The target is a bacterial polysaccharide biosynthesis protein CapD-like domain-containing protein.

Target sequence: MLENKVVLITGGTGSFGNTAVPIILKNCNPAKVIIFSRDEMKQWEMAKSFKNDDRVRFFIGDVRDKDRLYRALDGVDVVIHAAATKIVPTAEYNPFECVKTNVIGAMNLIDACIDKGVEKVVALSTDKASSPINLYGATKLASDKLFVAGNSYSGEHSTKFSVVRYGNVMGSRGSVIPFFMQMRNDDFYTYY

Starting minibinder sequence: SEEAKEQMQLVGLAFKVLFILTPDISEKTPEEQRKLARERLSKFKDDVPNYDEIMKEFIKQIQ

Co-folded model of the target and the binder:
Amino acid sequence: MLENKVVLITGGTGSFGNTAVPIILKNCNPAKVIIFSRDEMKQWEMAKSFKNDDRVRFFIGDVRDKDRLYRALDGVDVVIHAAATKIVPTAEYNPFECVKTNVIGAMNLIDACIDKGVEKVVALSTDKASSPINLYGATKLASDKLFVAGNSYSGEHSTKFSVVRYGNVMGSRGSVIPFFMQMRNDDFYTYY
Amino acid sequence: SEEAKEQMQLVGLAFKVLFILTPDISEKTPEEQRKLARERLSKFKDDVPNYDEIMKEFIKQIQ
């Protein structure tokens, strides 16, 4: 799945990264896993968990900074986009910051991934994006649509974009997985 | 517990991400996808709490 691949995870110090990175390192034989995130202290804490695994690298950056993304993406094969404004009340009090991270950050990442020749980009979404009731949900819906549109936007570039929604593992019918399989030709994964 | 539910959801999300990164996965039938999921994700069994429940639910979503 990721054998010998260079993987970059935006927002990689968050809940997803702390769960997924140990699994990837132990089971997927990646060439490198790059944790791209803003918070140096969280990176330092996370680094302790890997006992100096040489395949793990930390890169301080923000998806709002397109130039920083260009530097971070050099030699990267796969991107998992997990960076987002996580606190819903904060998004309502800080609407521009929410838009800058979730929407402008997505635009920057799409452009940089295409220009740097990234093979695959998987953007993480939330079920709150399907029927958004707040700014956070609305910006995640916009992000989802931007990543899906990235497949058309890439033109002759080979970069493929996919969206995977966070769902209840104990959940029932209407899961994300069956719907994204039906949309394989367009790499659409943003509906229920 | 609520922490355990959240952790299972994060593991399920990781499985979805890793599965979609499989080469040519969109060209495979649902039955082939279920077979690949069992083969490729079974190596996580010892490292993932509640693996059997998570895998059963994940496979059920492939239709």
């Amino acid at each position: 799945m990721l054998e010998n691949k260079v993987v970059l995870i935006t927002g990689g110090t968050g809940s997803f990264g702390n769960t997924a990175v140990p699994i990837i390192l132990k089971n997927c034989n990646p060439a490198k896993v790059i944790i791209f995130s803003r918070d140096e202290m969280k990176q330092w804490e996370m680094a302790k968990s890997f006992k100096n695994d040489d395949r793990v690298r930390f890169f301080i950056g923000d998806v709002r900074d397109k130039d920083r993304l260009y530097r971070a993406l050099d030699g990267v094969d796969v991107v998992i986009h997990a960076a987002a404004t996580k606190i819903v009340p904060t998004a309502e009090y800080n609407p521009f910051e929410c838009v800058k991270t979730n929407v402008i950050g997505a635009m920057n990442l799409i452009d940089a991934c295409i220009d740097k020749g990234v093979e695959k980009v998987v953007a993480l979404s939330t079920d709150k994006a399907s029927s958004p009731i707040n700014l956070y949900g609305a910006t995640k819906l916009a992000s989802d649509k931007l990543f899906v549109a990235g497949n058309s936007y890439s033109g002759e570039h080979s970069t493929k974009f996919s969206v995977v929604r966070y769902g209840n593992v104990m959940g029932s019918r209407g899961s994300v997985i069956p719907f994204f399989m039906q949309m394989r030709n367009d790499d659409f994964y943003t509906y229920y | 517990s609520e922490e355990a539910k959240e952790q299972m959801q994060l593991v399920g999300l990781a499985f979805k991400v890793l599965f979609i990164l499989t080469p040519d996965i969109s060209e495979k039938t649902p039955e082939e996808q279920r077979k690949l999921a069992r083969e490729r994700l079974s190596k996580f069994k010892d490292d993932v709490p509640n693996y059997d429940e998570i895998m059963k639910e994940f496979i059920k979503q492939i239709q």

The structures and binding effects described here, however plausible, are computed predictions and have not been measured.

Phe19Ala + Val48Gly is predicted to bind far more weakly than the starting design. Originally, binder Phe19 in helix 1 only grazes target Met1, and the loop residue Val48 grazes target Ile23. The mutant cannot be placed reliably on the target. Such faint contacts do not explain the loss, so these side chains may instead support the binder's own fold.

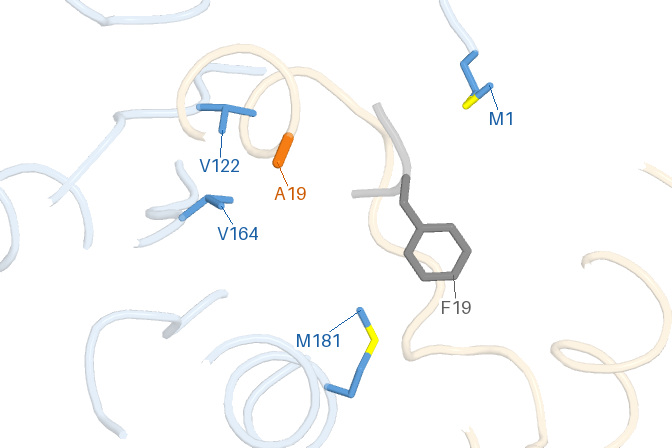
Phe19Ala is overlaid on the earlier pose, with the old side chain gray, the new one orange, and target Met1, Val122, Val164 and Met181 blue. In every panel, a dashed line is a polar contact in that particular model; only those that persist from model to model count as bonds in the text.

Leu13Ile + Ala14Ile + Leu41Pro is predicted to diminish binding sharply. In the starting design, Leu13 lies against target Phe16, Leu124, Val164 and Tyr166, Ala14 against target Ala20, and Leu41 against target Met1. No dependable binding mode remains. Isoleucine may crowd the space that alanine fills, and proline may disrupt helix 2, but their effects cannot be separated.

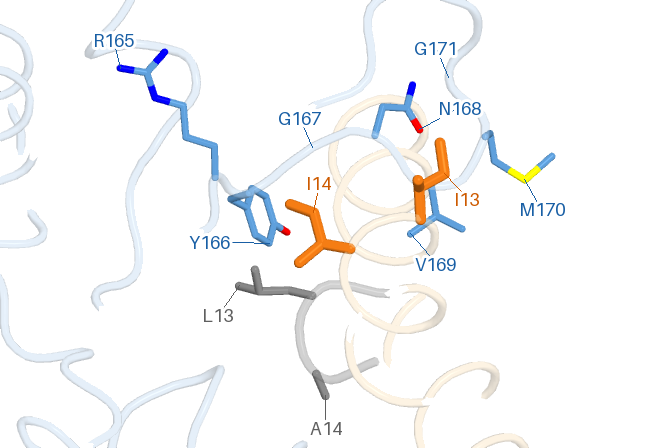
Leu13Ile + Ala14Ile is overlaid on the earlier pose beside the target segment from Arg165 to Gly171.

With Leu13Gln + Lys16His + Leu21Phe, predicted binding is reduced. The binder shifts, and its Gln13 keeps target Phe16 and Tyr166 but gives up Leu124 and Val164. Binder His16 still meets target Val164, while Phe21 adds target Ile80 to the contacts leucine made. The responsible mutation is unclear, and the starting design is retained.

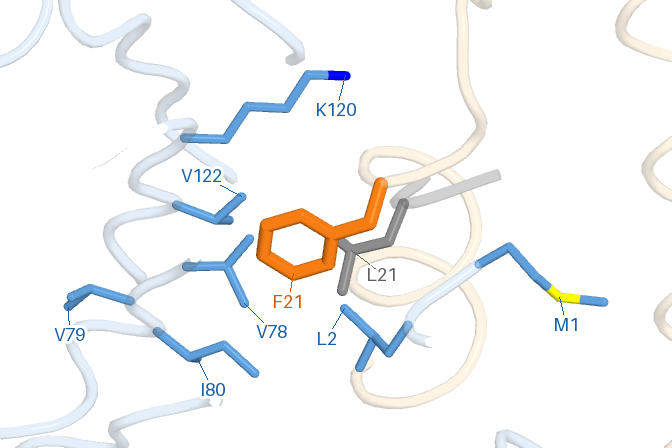
Leu21Phe is shown among target Leu2, Val78, Ile80, Lys120 and Val122.

Leu18Asn + Leu41Ile + Glu53Gln is predicted to bind much more weakly. Before mutation, binder Leu18 rests on target Leu2 and Cys28, Leu41 rests on target Met1, and Glu53 has no consistent partner. Afterward, the binder has no convincing placement. A polar amide probably suits the nonpolar surface under position 18 poorly, although the other mutations may contribute.

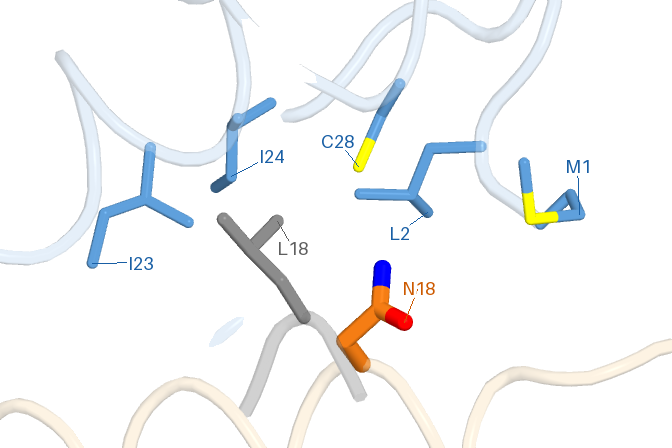
Leu18Asn is shown with target Met1, Leu2, Ile23, Ile24 and Cys28.

Lys5Leu + Asp47Ser is predicted to boost binding. Binder Asp47, in helix 2, forms a salt bridge with target Lys26. In the shifted complex, Ser47 still lies against that lysine and hydrogen-bonds to target Asn27. Binder Leu5 brushes target Val176, where lysine had no steady contact. The small hydroxyl group may suit this polar patch better than a carboxylate, though neither mutation is tested alone. Both are carried forward in the best design so far.

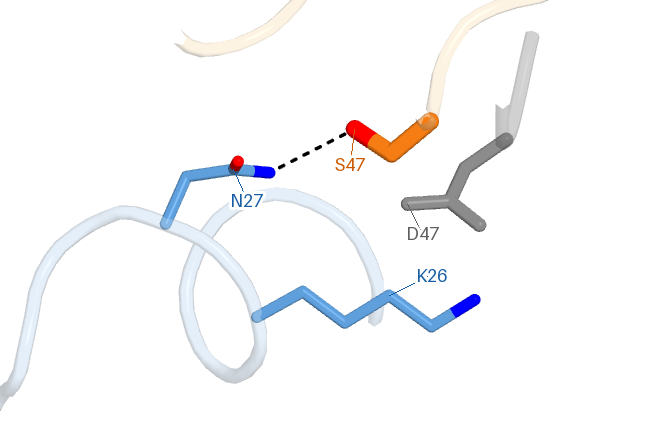
Asp47Ser is shown beside target Lys26 and Asn27.

Adding Ile25Glu + Pro30Glu + Phe58Tyr greatly reduces predicted binding. None of the original residues engages the target steadily. Now Tyr58 meets target Ile177 and Phe180, Glu25 skims target Arg184, and Glu30 remains unengaged. However, the binder moves, and helix 2 loses its contacts from Leu41 to target Met1 and from Phe44 to target Cys28, along with the hydrogen bond from Lys43 to the backbone of target Asn27. The new contacts apparently fail to repay these losses.

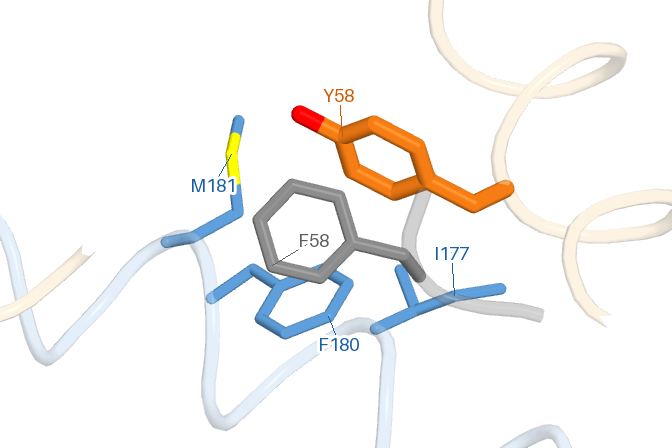
Phe58Tyr is shown near target Ile177, Phe180 and Met181, with the old binder overlaid on the new pose.

Lys16His + Leu21Phe is predicted to bind more weakly than the best design so far. Binder Lys16 lies along target Val164 and hydrogen-bonds to the backbone of target Arg165, whereas histidine contacts target Tyr191 instead. Binder Phe21 again reaches target Ile80, but Leu41 leaves target Met1 and Lys43 loses its hydrogen bond to target Asn27. This pair is therefore unfavorable even without Leu13Gln, which accompanied it earlier.

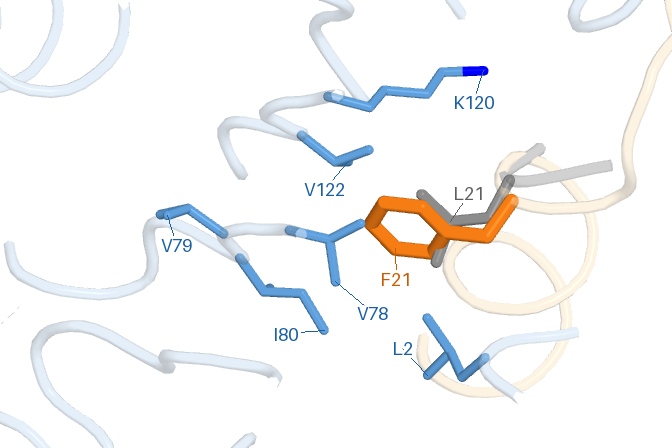
Leu21Phe is shown with target Leu2, Val78, Val79, Ile80, Lys120 and Val122.

The single mutation Ser47Val is predicted to diminish binding. Serine contacts target Lys26 and hydrogen-bonds to target Asn27, while valine settles against target Ile23. The binder repositions, gaining a salt bridge from Asp46 to target Lys26 but losing helix 2 contacts with target Met1, Asn27 and Cys28. Taken with the aspartate result, this suggests that position 47 favors a small, neutral hydrogen-bonding side chain.

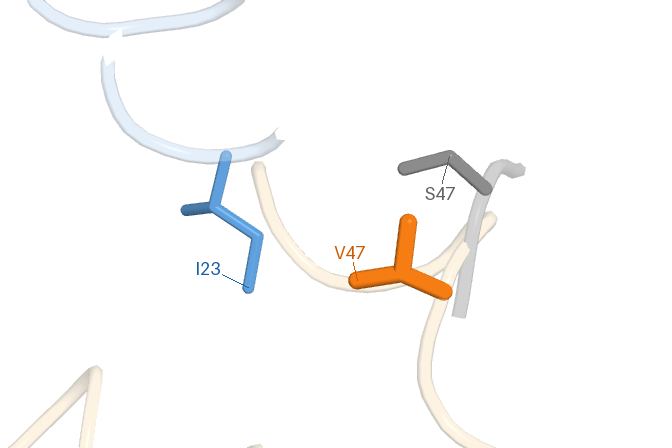
Ser47Val is shown beside target Ile23, with the old binder overlaid on the new pose.

With Leu13Gln alone, predicted binding is improved. Glutamine retains target Phe16 and Tyr166 and releases Leu124 and Val164, while the binder shifts and its Leu10 parts from target Phe16. These losses do not explain the gain. The result does show that a useful mutation can be hidden in an unfavorable combination, as this one appears to have been with Lys16His + Leu21Phe. Gln13 joins Leu5 and Ser47 in the best design so far.

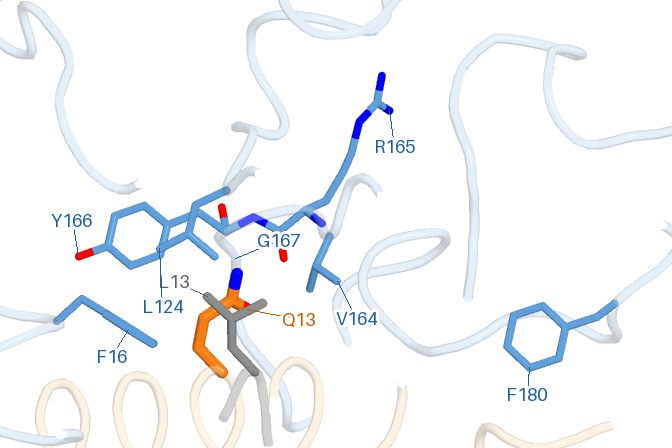
Leu13Gln is shown among target Phe16, Leu124, Val164 and Tyr166.

Gln13Glu + Ile20Glu + Gln61Tyr is predicted to diminish binding severely. Beforehand, binder Gln13 touches target Phe16 and Tyr166, Ile20 covers target Val122, Ser162 and Val164, and Gln61 hydrogen-bonds to the backbone of target Val169. The mutant yields no trustworthy complex. Burying carboxylates against a largely nonpolar surface is a likely cost, and replacing Gln61 may add to it.

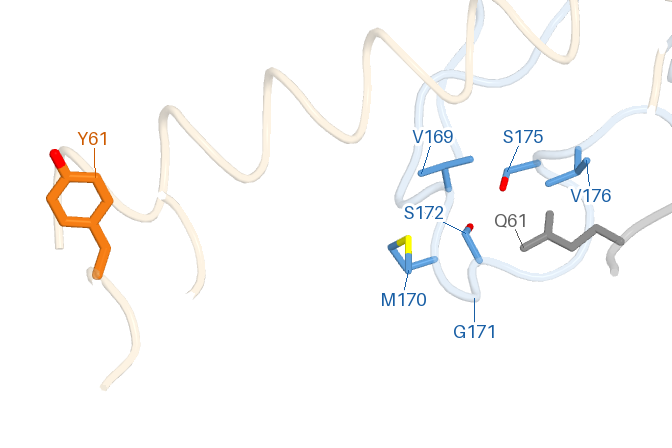
Gln61Tyr is overlaid on the earlier pose near target Val169, Met170, Ser175 and Val176.

Ile20Ala + Gln33Leu + Glu53Lys is predicted to bind more tightly. Binder Ala20 keeps target Val122, gives up Ser162 and Val164, and hydrogen-bonds through its backbone to target Lys120, as binder Leu21 did before. Leu33 loses glutamine's faint contact with target Phe179 and Phe180, and position 53 remains unengaged. In the adjusted pose, binder Val17 gains target Leu124, Leu18 exchanges target Cys28 for Ile24, and Leu21 leaves target Val78. The smaller alanine may let helix 1 seat better, but the credit cannot be assigned to one mutation. All three are carried forward.

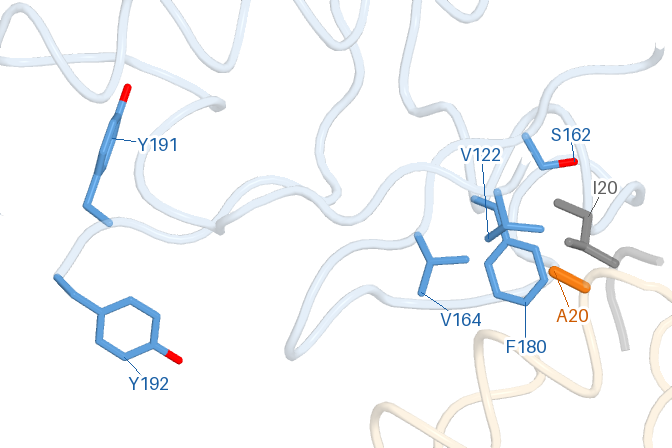
Ile20Ala is shown with target Val122, Ser162, Val164 and nearby aromatic residues.

Predicted binding is greatly reduced by Lys16Met + Ile25Phe + Arg40Phe. Binder position 16 trades target Val164 for Phe180 and Tyr191, position 25 goes from brushing target Phe180 to resting on Tyr189, and position 40 stays on target Met1. As the binder moves, Phe44 loses target Met1 and Ser47 loses target Lys26. The added hydrophobic contacts may draw the binder into a less favorable orientation.

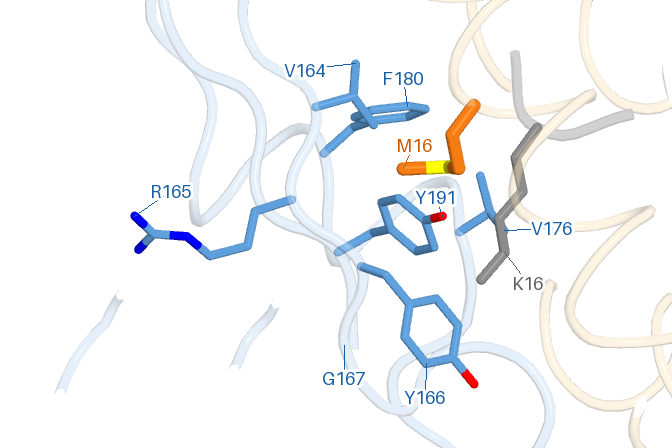
Lys16Met is shown with target Val164, Arg165, Phe180 and Tyr191.

Ile25Asn is predicted to bind more weakly than the best design so far. This binder loop residue loses its light contact with target Phe180, although binder Leu21 regains target Val78 and Val122 and its backbone hydrogen bond to target Lys120. The contacts offer little explanation. Since glutamate and phenylalanine here also appear in poorer designs, isoleucine may help to shape the loop.

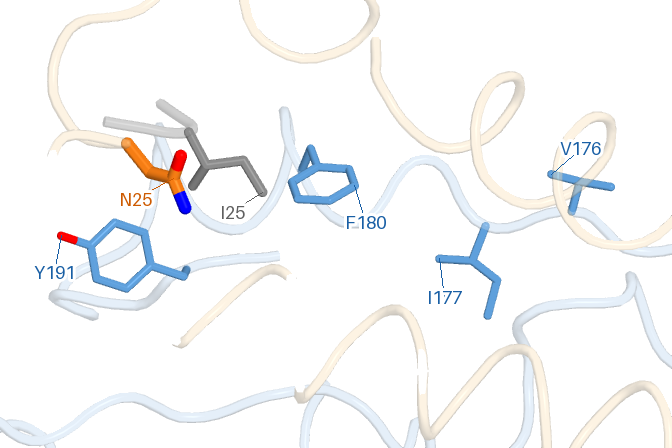
Ile25Asn is shown near target Val176, Ile177, Phe180 and Tyr191.

Leu21Tyr + Lys43Arg is predicted to diminish binding greatly. Binder Leu21 sits against target Leu2 and Lys120, and Lys43 against target Asn27, but the mutant finds no reliable position. Every design with an aromatic ring at position 21 fares worse, suggesting that this site prefers leucine's size and shape, although each also carries other mutations.

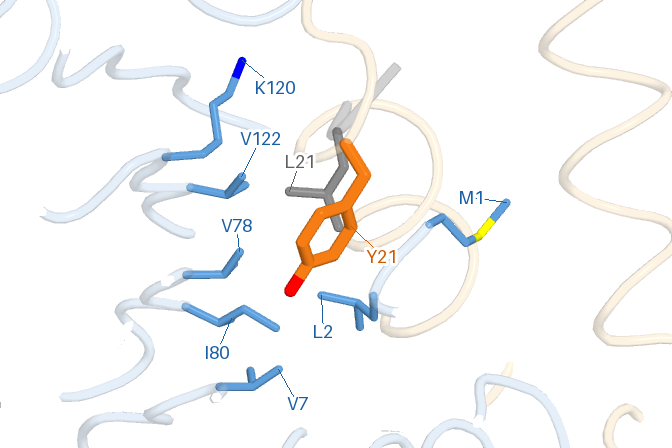
Leu21Tyr is overlaid on the earlier pose among target Leu2, Val78, Ile80, Lys120 and Val122.

With Val11Thr + Arg40Phe, predicted binding is steeply reduced. Binder Val11 rests on target Ile23, whereas the similarly sized but more polar threonine only skims target Thr19 and Ile23. Binder Phe40 keeps target Met1 and adds Phe180. The pose changes, separating binder Leu18 from target Met1 and Leu2, and binder Ser47 from target Lys26. Both designs containing Arg40Phe lose that lysine contact, so threonine may not be solely responsible.

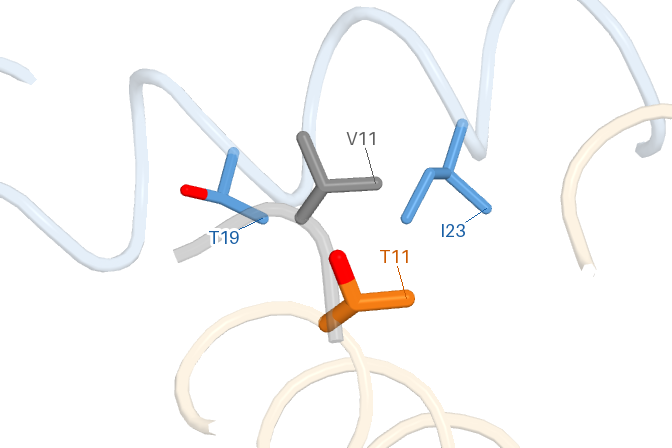
Val11Thr is shown beside target Thr19 and Ile23.

The best design overall carries Lys5Leu + Leu13Gln + Ile20Ala + Gln33Leu + Asp47Ser + Glu53Lys. It is predicted to bind far more tightly than the starting design, and its interface is modelled with confidence.

Final sequence: SEEALEQMQLVGQAFKVLFALTPDISEKTPEELRKLARERLSKFKDSVPNYDKIMKEFIKQIQ

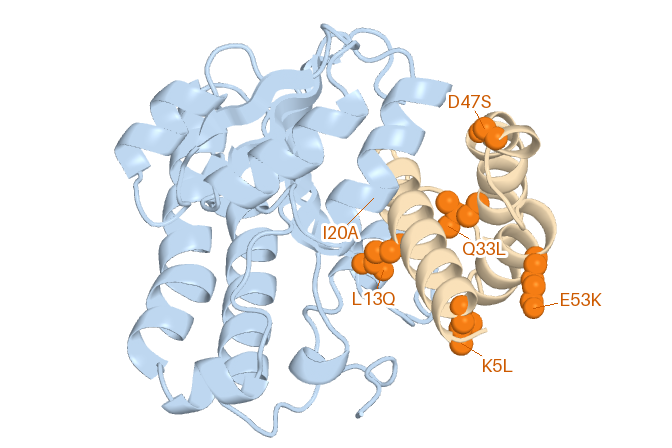
The final complex shows the target in pale blue and the binder in pale orange, with side chains that differ from the start as orange spheres.

For this target, the predictions favor a largely aliphatic face on binder helix 1. Leu10, Val11 and the small Ala14 fit against the target's helical surface from Ser15 to Ile23. Binder Val17 meets target Phe16, Ile80, Val122 and Leu124, while Leu18 and Leu21 cover the region around target Leu2. Alongside these, the favored binder residues are a neutral glutamine at 13, lysine at 16 against target Val164, and a small alanine at 20, whose backbone hydrogen-bonds to target Lys120. On helix 2, Arg40, Lys43 and Phe44 engage the patch around target Met1 and Asn27, and position 47 does best with a small polar serine beside target Lys26 and Asn27.

The predictions disfavor valine at binder position 47 and asparagine at 25. On the less direct evidence of combined mutations, they also discourage acidic residues at 13 and 20, polar residues at 11 and 18, bulk at 14, aromatic rings at 21 and 40, replacement of Lys16, and proline in helix 2. They generally favor preserving the hold of both helices over adding hydrophobic contacts elsewhere.